# Nanobody edits against a Paenibacillus FeS cluster biogenesis domain-containing protein

Target sequence: MKLSVDKHAAELYIREMGLAAGDALRIFVRLGGCGSVQPGLSLGIMKEVPRDPGIEQVVEGVRFYMEKDNLWYLDNRDLYVRYDGSEDDVYFDVQ

Starting nanobody sequence: QVQLVESGGGLVQPGRSLRLSCAASGYTISNNRVAWYRQAPGKQRELVASISSRGKARYADSVKGRFTISRDNGKNTVYLQMNSLKPEDTAVYYCNVIFTSYWGQGTQVTVSS

Computed backbone of the complex, before any changes:
Amino acid sequence: MKLSVDKHAAELYIREMGLAAGDALRIFVRLGGCGSVQPGLSLGIMKEVPRDPGIEQVVEGVRFYMEKDNLWYLDNRDLYVRYDGSEDDVYFDVQ
Amino acid sequence: QVQLVESGGGLVQPGRSLRLSCAASGYTISNNRVAWYRQAPGKQRELVASISSRGKARYADSVKGRFTISRDNGKNTVYLQMNSLKPEDTAVYYCNVIFTSYWGQGTQVTVSS
């Protein structure tokens, strides 16, 4: 179970969230949304300092992570943060 | 102090058009995704359209083909062109700078025969 963040996805977040090197982005489980791995749930992202990270990756100087208490959502699968250049948008992909 | 000011709302007949503006001051929105939301009385706020910092637009299914979101970074402003208005489009329309807490006060759009 790993976290893999596309470089272009990271660049989008840095630009649109005004991030600096050393900033951290929490990927978290939220209610609702489409494309859910678990019924009625999806993933969100926010700027937040890590408390007890389980999986993480630093890309373009920004720490992307998921807290240990949210890892159940992945069902022992890998999390990819991908960039869709045709939509100029990011999406989560659990494989 | 960051302000987002929506304007261009009003009372119109079905089938008519309105153009909403969301002007930002105190913050440069050229690097941000900006969205229009709407909220009708007794309903949850819903996403209507968004535009990425590079100008890629996305729309709710209920407005595709009728609404167009655009941006003019030189004026620090985002627009929503609303064509073929229906009574179901009646709501307060809000703009939001995505990934921030910056919201406008809203502008009323009423579509009534």

The site on this Paenibacillus protein spans a helical stretch (Leu12, Tyr13, Arg15, Glu16, Met17), strand residues (Ile45, Tyr83, Asp88, Asp89) and loop residues (Gly18, Ser86, Glu87). Every edit is to the nanobody, which is numbered sequentially rather than by an antibody scheme. All structures and binding outcomes here are computed predictions, not laboratory measurements.

## Ser53→Glu

Ser53, in CDR2, hydrogen-bonds to the target's Arg15 and Glu16. Against the starting design, the modelled interaction gets weaker. The mutant has no reliable pose; a longer, acidic side chain probably fits poorly beside Glu16.

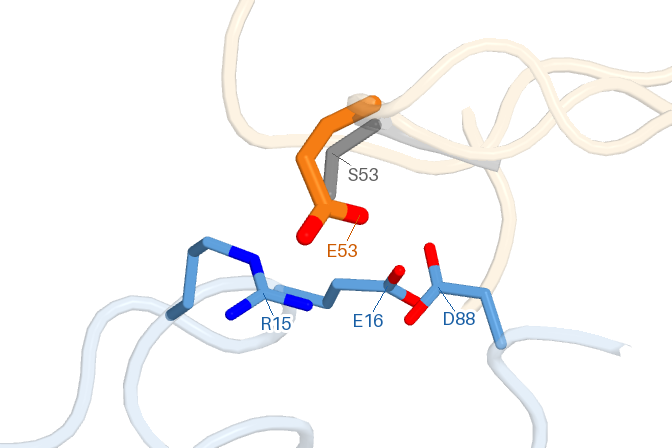
Ser53→Glu laid onto the earlier pose near Arg15, Glu16 and Asp88, with the old side chain gray, the new one orange and target residues blue. Only one of the repeated predictions is pictured each time, with dashes for its possible hydrogen bonds; some don't hold up in repeat predictions, and the text doesn't count them.

## Asn31→Glu, Lys56→Val and Thr100→Gln

Asn31 (CDR1) rests on the target's Arg15, Lys56 (CDR2) lies against Glu87 and Asp88, and Thr100 (CDR3) has no lasting contact. Predicted binding is about unchanged, so the starting design stays.

Glu31 forms a salt bridge with Arg15, Val56 keeps the packing, and Gln100 hydrogen-bonds to the Glu16 backbone. However, the nanobody's Arg33 loses its salt bridge to Glu16 and Ser53 its hydrogen bond there, so gains and losses may cancel.

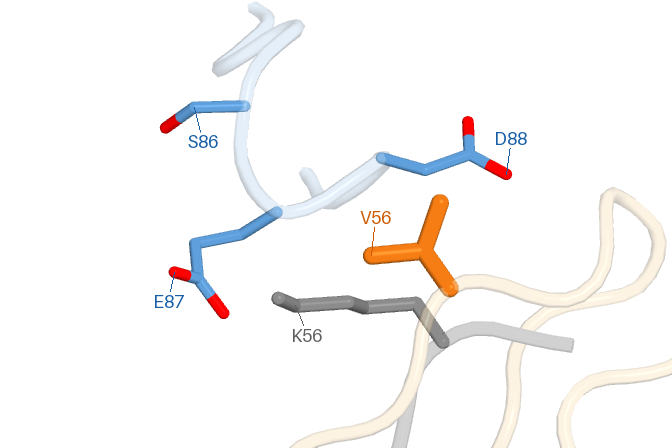
Lys56→Val beside the target's Ser86, Glu87 and Asp88.

## Asn31→Glu

Asn31, which leans on the target's Arg15, now changes alone. The edit is expected to hurt. No dependable pose emerges, so offering Arg15 an opposite charge seems insufficient by itself.

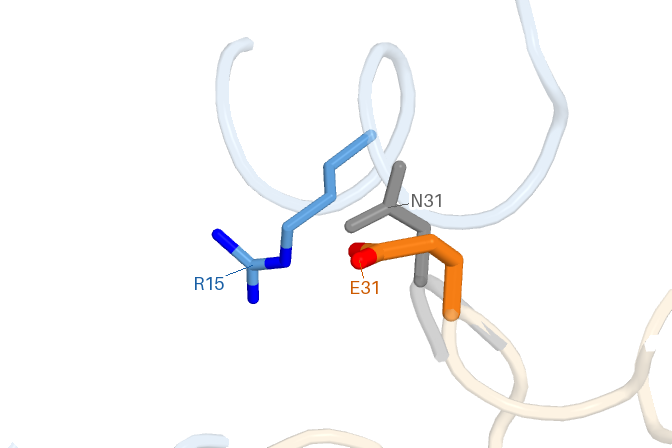
Asn31→Glu beside the target's Arg15.

## Ser101→Asp

Ser101, in CDR3, makes no steady contact with the target. The modelled interaction gets stronger, and this mutant becomes the running best. Asp101 makes no steady contact either, so the contacts leave the gain unexplained.

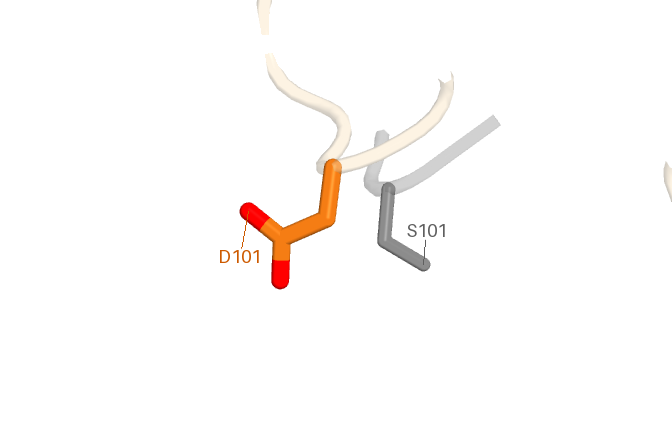
Ser101→Asp, with no target residue near enough to draw.

## Asn32→Lys

Asn32, in CDR1, hydrogen-bonds to the backbone of the target's Glu16. This edit is expected to help and is carried forward with Asp101. Lys32 bonds to the Arg15 backbone instead and lies against Glu16. Its reach and positive charge plausibly suit this acidic neighbor.

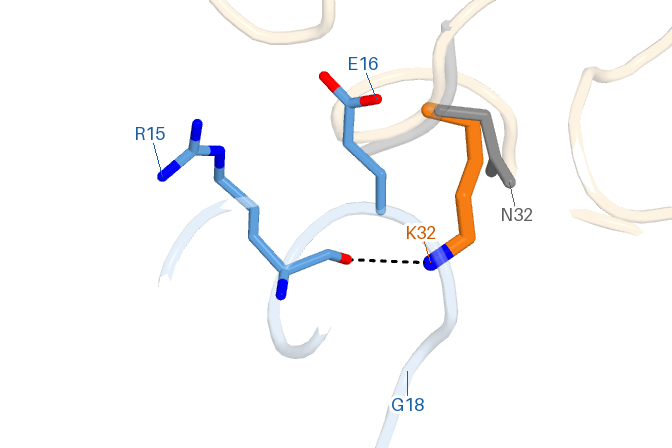
Asn32→Lys near the target's Arg15, Glu16 and Gly18.

## Asn31→Glu, Lys56→Val and Arg58→Lys

In the running best, Asn31 only grazes the target's Arg15 and Glu16. Lys56 hydrogen-bonds to the Ser86 backbone and packs against Glu87 and Asp88, while Arg58 (CDR2) forms salt bridges with Glu87 and Asp89. The modelled interaction holds about level, and the edits are not kept.

Glu31 remains peripheral. Val56 gives up the hydrogen bond but still packs, and Lys58 preserves the salt bridges while settling against Glu87, which may amount to an even trade.

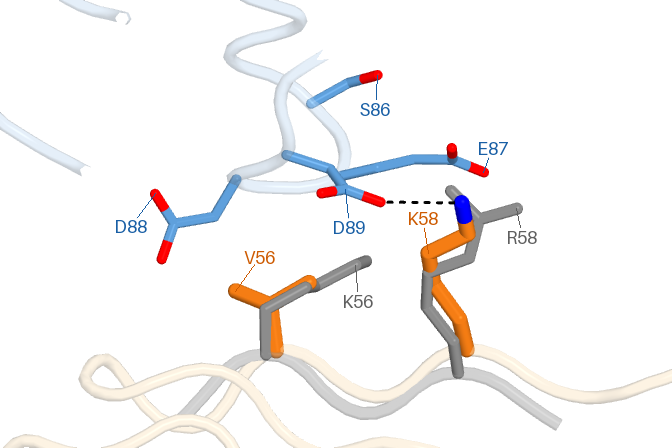
Lys56→Val and Arg58→Lys along the target's Ser86, Glu87, Asp88 and Asp89.

## Ser53→Phe, Lys56→Met and Phe99→Tyr

Ser53 bonds to the target's Arg15 and Glu16, and Lys56 touches Ser86 through Asp88. Phe99, in CDR3, sits against Tyr13, Glu16 and Met17. Together the edits are expected to hurt badly. No trustworthy pose remains; crowding at position 53 is plausible, but no edit can be singled out.

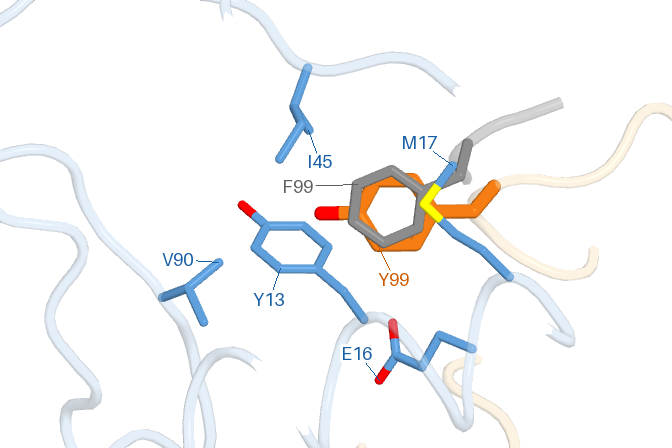
Phe99→Tyr among the target's Tyr13, Glu16, Met17 and Ile45.

## Lys32→Arg, Ser52→Thr and Arg58→Lys

Lys32 contacts the target's Arg15 backbone and Glu16, Ser52 (CDR2) hydrogen-bonds to Asp88, and Arg58 pairs with Glu87 and Asp89. The modelled interaction weakens. All three replacements keep their predecessors' contacts, leaving the loss unexplained.

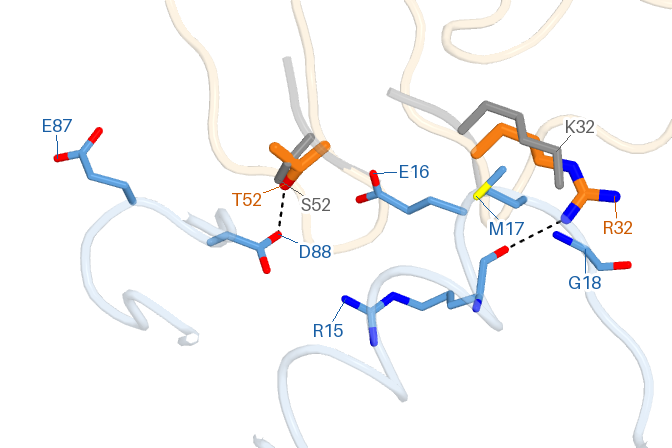
Lys32→Arg and Ser52→Thr near the target's Arg15, Glu16 and Asp88.

## Asn31→Glu with Lys32 and Asp101 in place

Asn31 just brushes the target's Arg15 and Glu16 in this background. Predicted binding gets weaker. Glu31 rests against Arg15 without forming a salt bridge, so its charge may be poorly compensated near Glu16.

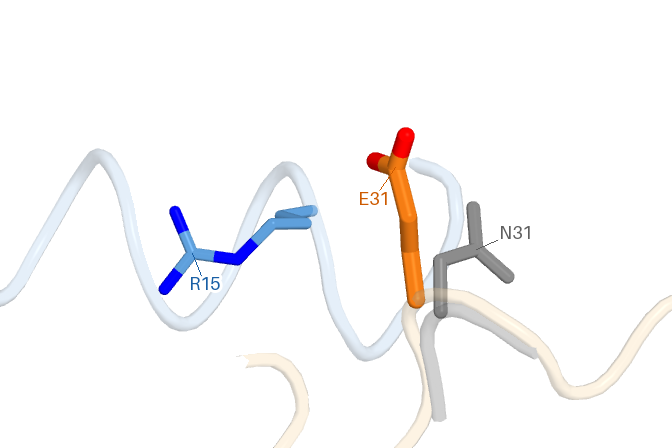
Asn31→Glu next to the target's Arg15.

## Arg33→Asp

Arg33, in CDR1, forms salt bridges with the target's Glu16 and Asp89 and hydrogen-bonds to the Asp88 backbone. The modelled interaction gets much weaker, with no convincing pose. Reversing the charge likely replaces a link between the helix and the acidic strand with repulsion from both.

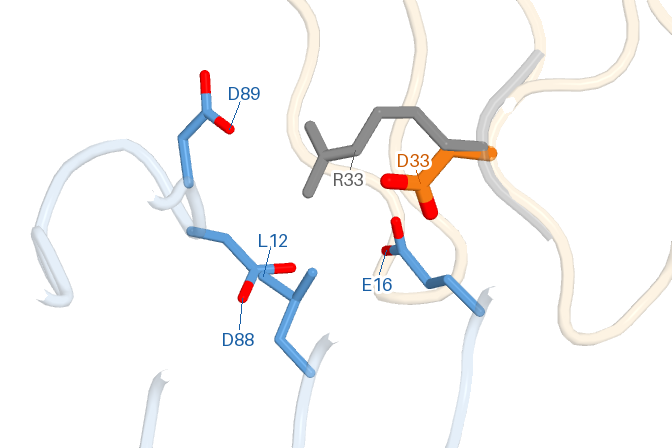
Arg33→Asp laid onto the earlier pose near the target's Glu16, Asp88 and Asp89.

## Ser52→Arg

Ser52 sits against the target's Asp88 and hydrogen-bonds to it. A large loss of binding is predicted. The mutant finds no reliable pose: arginine complements the local charge, but is probably too long for a space that serine fills.

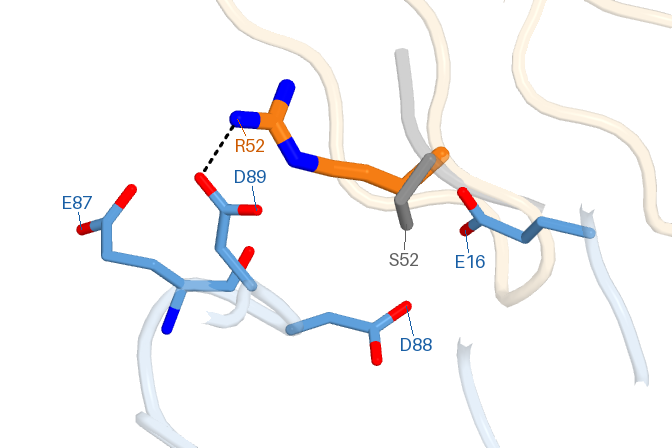
Ser52→Arg near the target's Glu16, Glu87, Asp88 and Asp89.

## Asn31→Trp

Asn31 makes only glancing contact with the target's Arg15 and Glu16. This edit is expected to hurt greatly, and the pose becomes uncertain. Taken with the glutamate mutants, this suggests that a small, neutral residue suits this edge of the site.

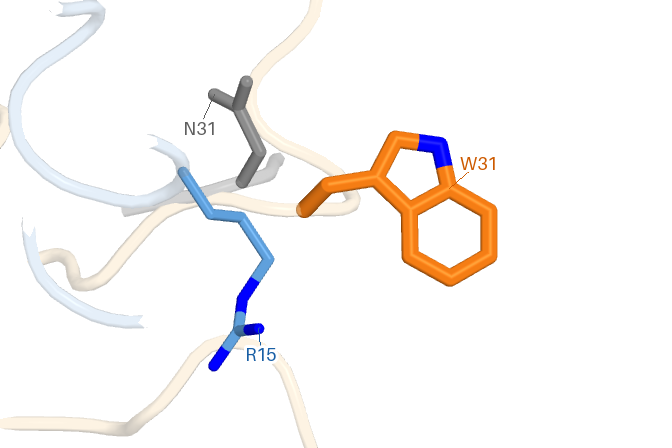
Asn31→Trp beside the target's Arg15.

## Ser52→Gly, Arg54→Ile and Arg58→Trp

Ser52 bonds to the target's Asp88, and Arg58 pairs with Glu87 and Asp89. Arg54, also in CDR2, lies against Asp88 and the like-charged Arg15. The modelled interaction gets far weaker, without a dependable pose. Stripping a hydroxyl and two positive charges from opposite the acidic patch is a likely cause, though each edit's share is unknown.

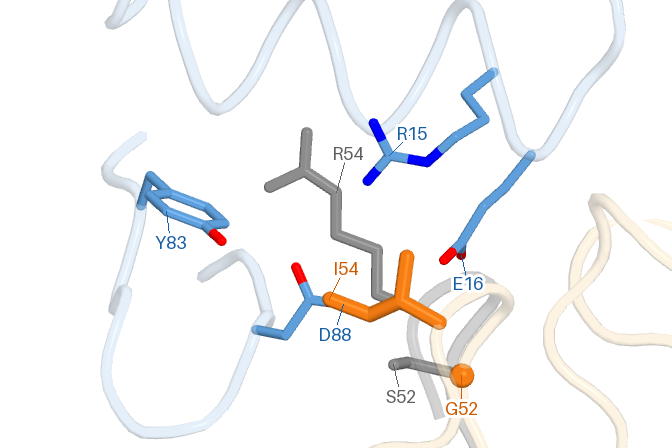
Arg54→Ile and Ser52→Gly laid onto the earlier pose near the target's Arg15, Glu16, Tyr83 and Asp88.

## Val34→Leu, Lys56→Val and Arg58→Lys

Val34, in CDR1, has no steady target contact. Lys56 touches the target's Ser86 through Asp88, and Arg58 pairs with Glu87 and Asp89. The modelled interaction strengthens, and all three edits join the running best.

Leu34 also stays off the target, Val56 packs against Glu87 and Asp88, and Lys58 keeps the salt bridges and adds packing on Glu87. Meanwhile Lys32 stops packing against Glu16, and Ser53 against Arg15. The same edits at 56 and 58 were neutral alongside Glu31, so the gain could reflect keeping Asn31, adding Leu34, or both.

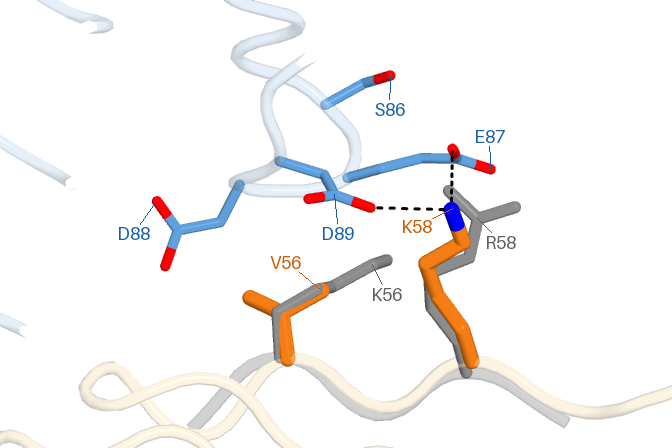
Lys56→Val and Arg58→Lys facing the target's Ser86, Glu87, Asp88 and Asp89.

## Ser53→Thr

Ser53 hydrogen-bonds to the target's Arg15 and Glu16, and its backbone also bonds to Glu16. The edit is expected to hurt. Thr53 still touches Glu16 but loses the hydrogen bonds; Asn31 leaves Arg15, while Phe99 picks up Leu12. Even one added methyl group appears to shift the fit here.

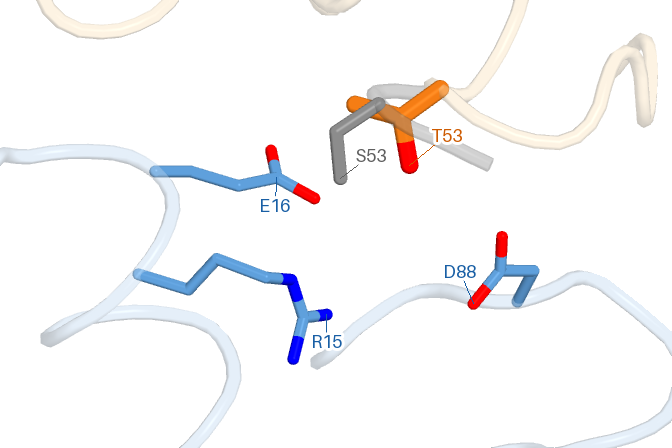
Ser53→Thr near the target's Arg15, Glu16 and Asp88.

## Arg54→Leu

Arg54 packs against the target's Arg15 and Asp88, putting like charges close together. In the model, the interaction gets weaker. Leu54 keeps the packing and removes that repulsion, but Asn31 loses touch with Arg15. Arginine's attraction to the wider acidic patch may outweigh its local cost.

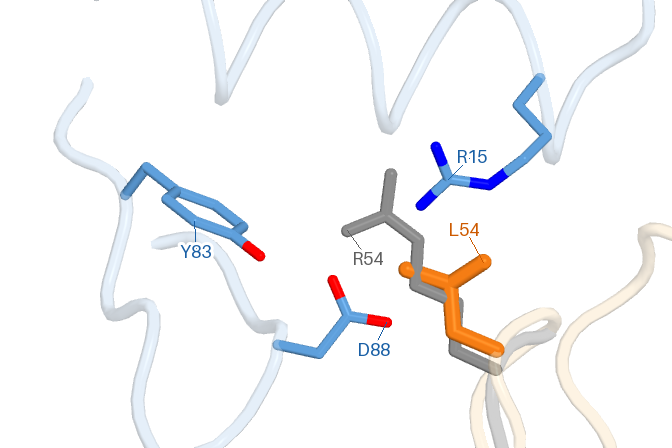
Arg54→Leu near the target's Arg15, Tyr83 and Asp88.

## Phe99→Arg

Phe99 lies against the target's Tyr13, Glu16 and Met17. The modelled interaction weakens sharply. Arg99 still touches Tyr13 and gains salt bridges with Glu16 and Asp89, but loses Met17. The charge pairs, already served by Arg33, apparently cannot replace the ring's nonpolar packing.

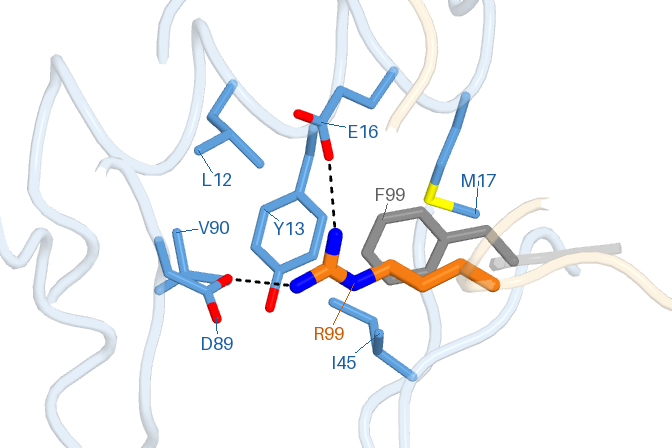
Phe99→Arg among the target's Tyr13, Glu16, Met17 and Asp89.

## Ser53→Met, Val56→Ile and Phe99→Met

Ser53 bonds to the target's Arg15 and Glu16, Val56 rests on Glu87 and Asp88, and Phe99 covers Tyr13, Glu16 and Met17. Predicted binding falls steeply, and no reliable pose is found. Losing both the small hydroxyl side chain and the aromatic ring could explain it, but the effects cannot be separated.

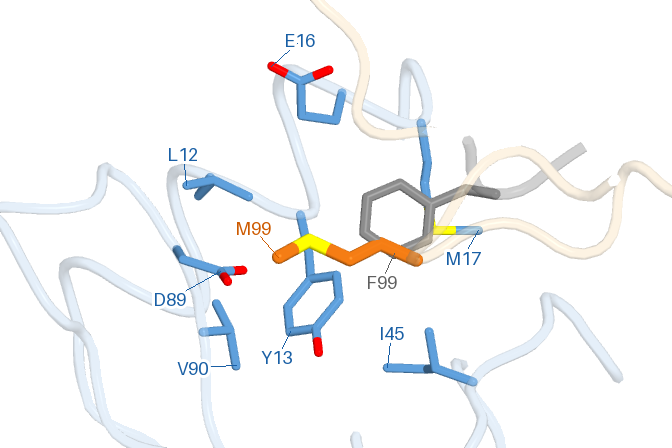
Phe99→Met among the target's Leu12, Tyr13, Glu16 and Met17.

## What the target wants

The best design overall carries Asn32→Lys, Val34→Leu, Lys56→Val, Arg58→Lys and Ser101→Asp. Its modelled interaction is far stronger than the starting design's, and its predicted interface is moderately confident.

Final nanobody sequence: QVQLVESGGGLVQPGRSLRLSCAASGYTISNKRLAWYRQAPGKQRELVASISSRGVAKYADSVKGRFTISRDNGKNTVYLQMNSLKPEDTAVYYCNVIFTDYWGQGTQVTVSS

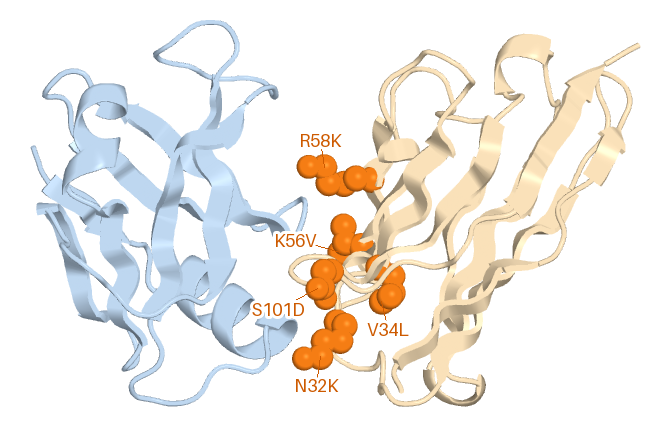
The final complex, with the target pale blue, the nanobody pale orange and side chains that differ from the start as orange spheres.

The predictions favor positive side chains facing the target's acidic residues: Arg33 between Glu16 and Asp89, lysine or arginine at 58 against Glu87 and Asp89, and Arg54 beside Asp88. They favor small hydrogen-bonding serines at 52, against Asp88, and at 53, against Arg15 and Glu16. Phe99 supplies aromatic packing on Tyr13 and Met17, modest, neutral Asn31 suits the edge by Arg15, and valine is enough for packing at 56. Lys32 and Asp101 are each expected to help, though neither holds a steady target contact in the final model.

The predictions argue against enlarging positions 31, 52 or 53, placing acids at 31, 33 or 53, and trading the Phe99 ring for a charge. Against this target, a new salt bridge seems worth less than preserving the close fit around Glu16 and Asp88.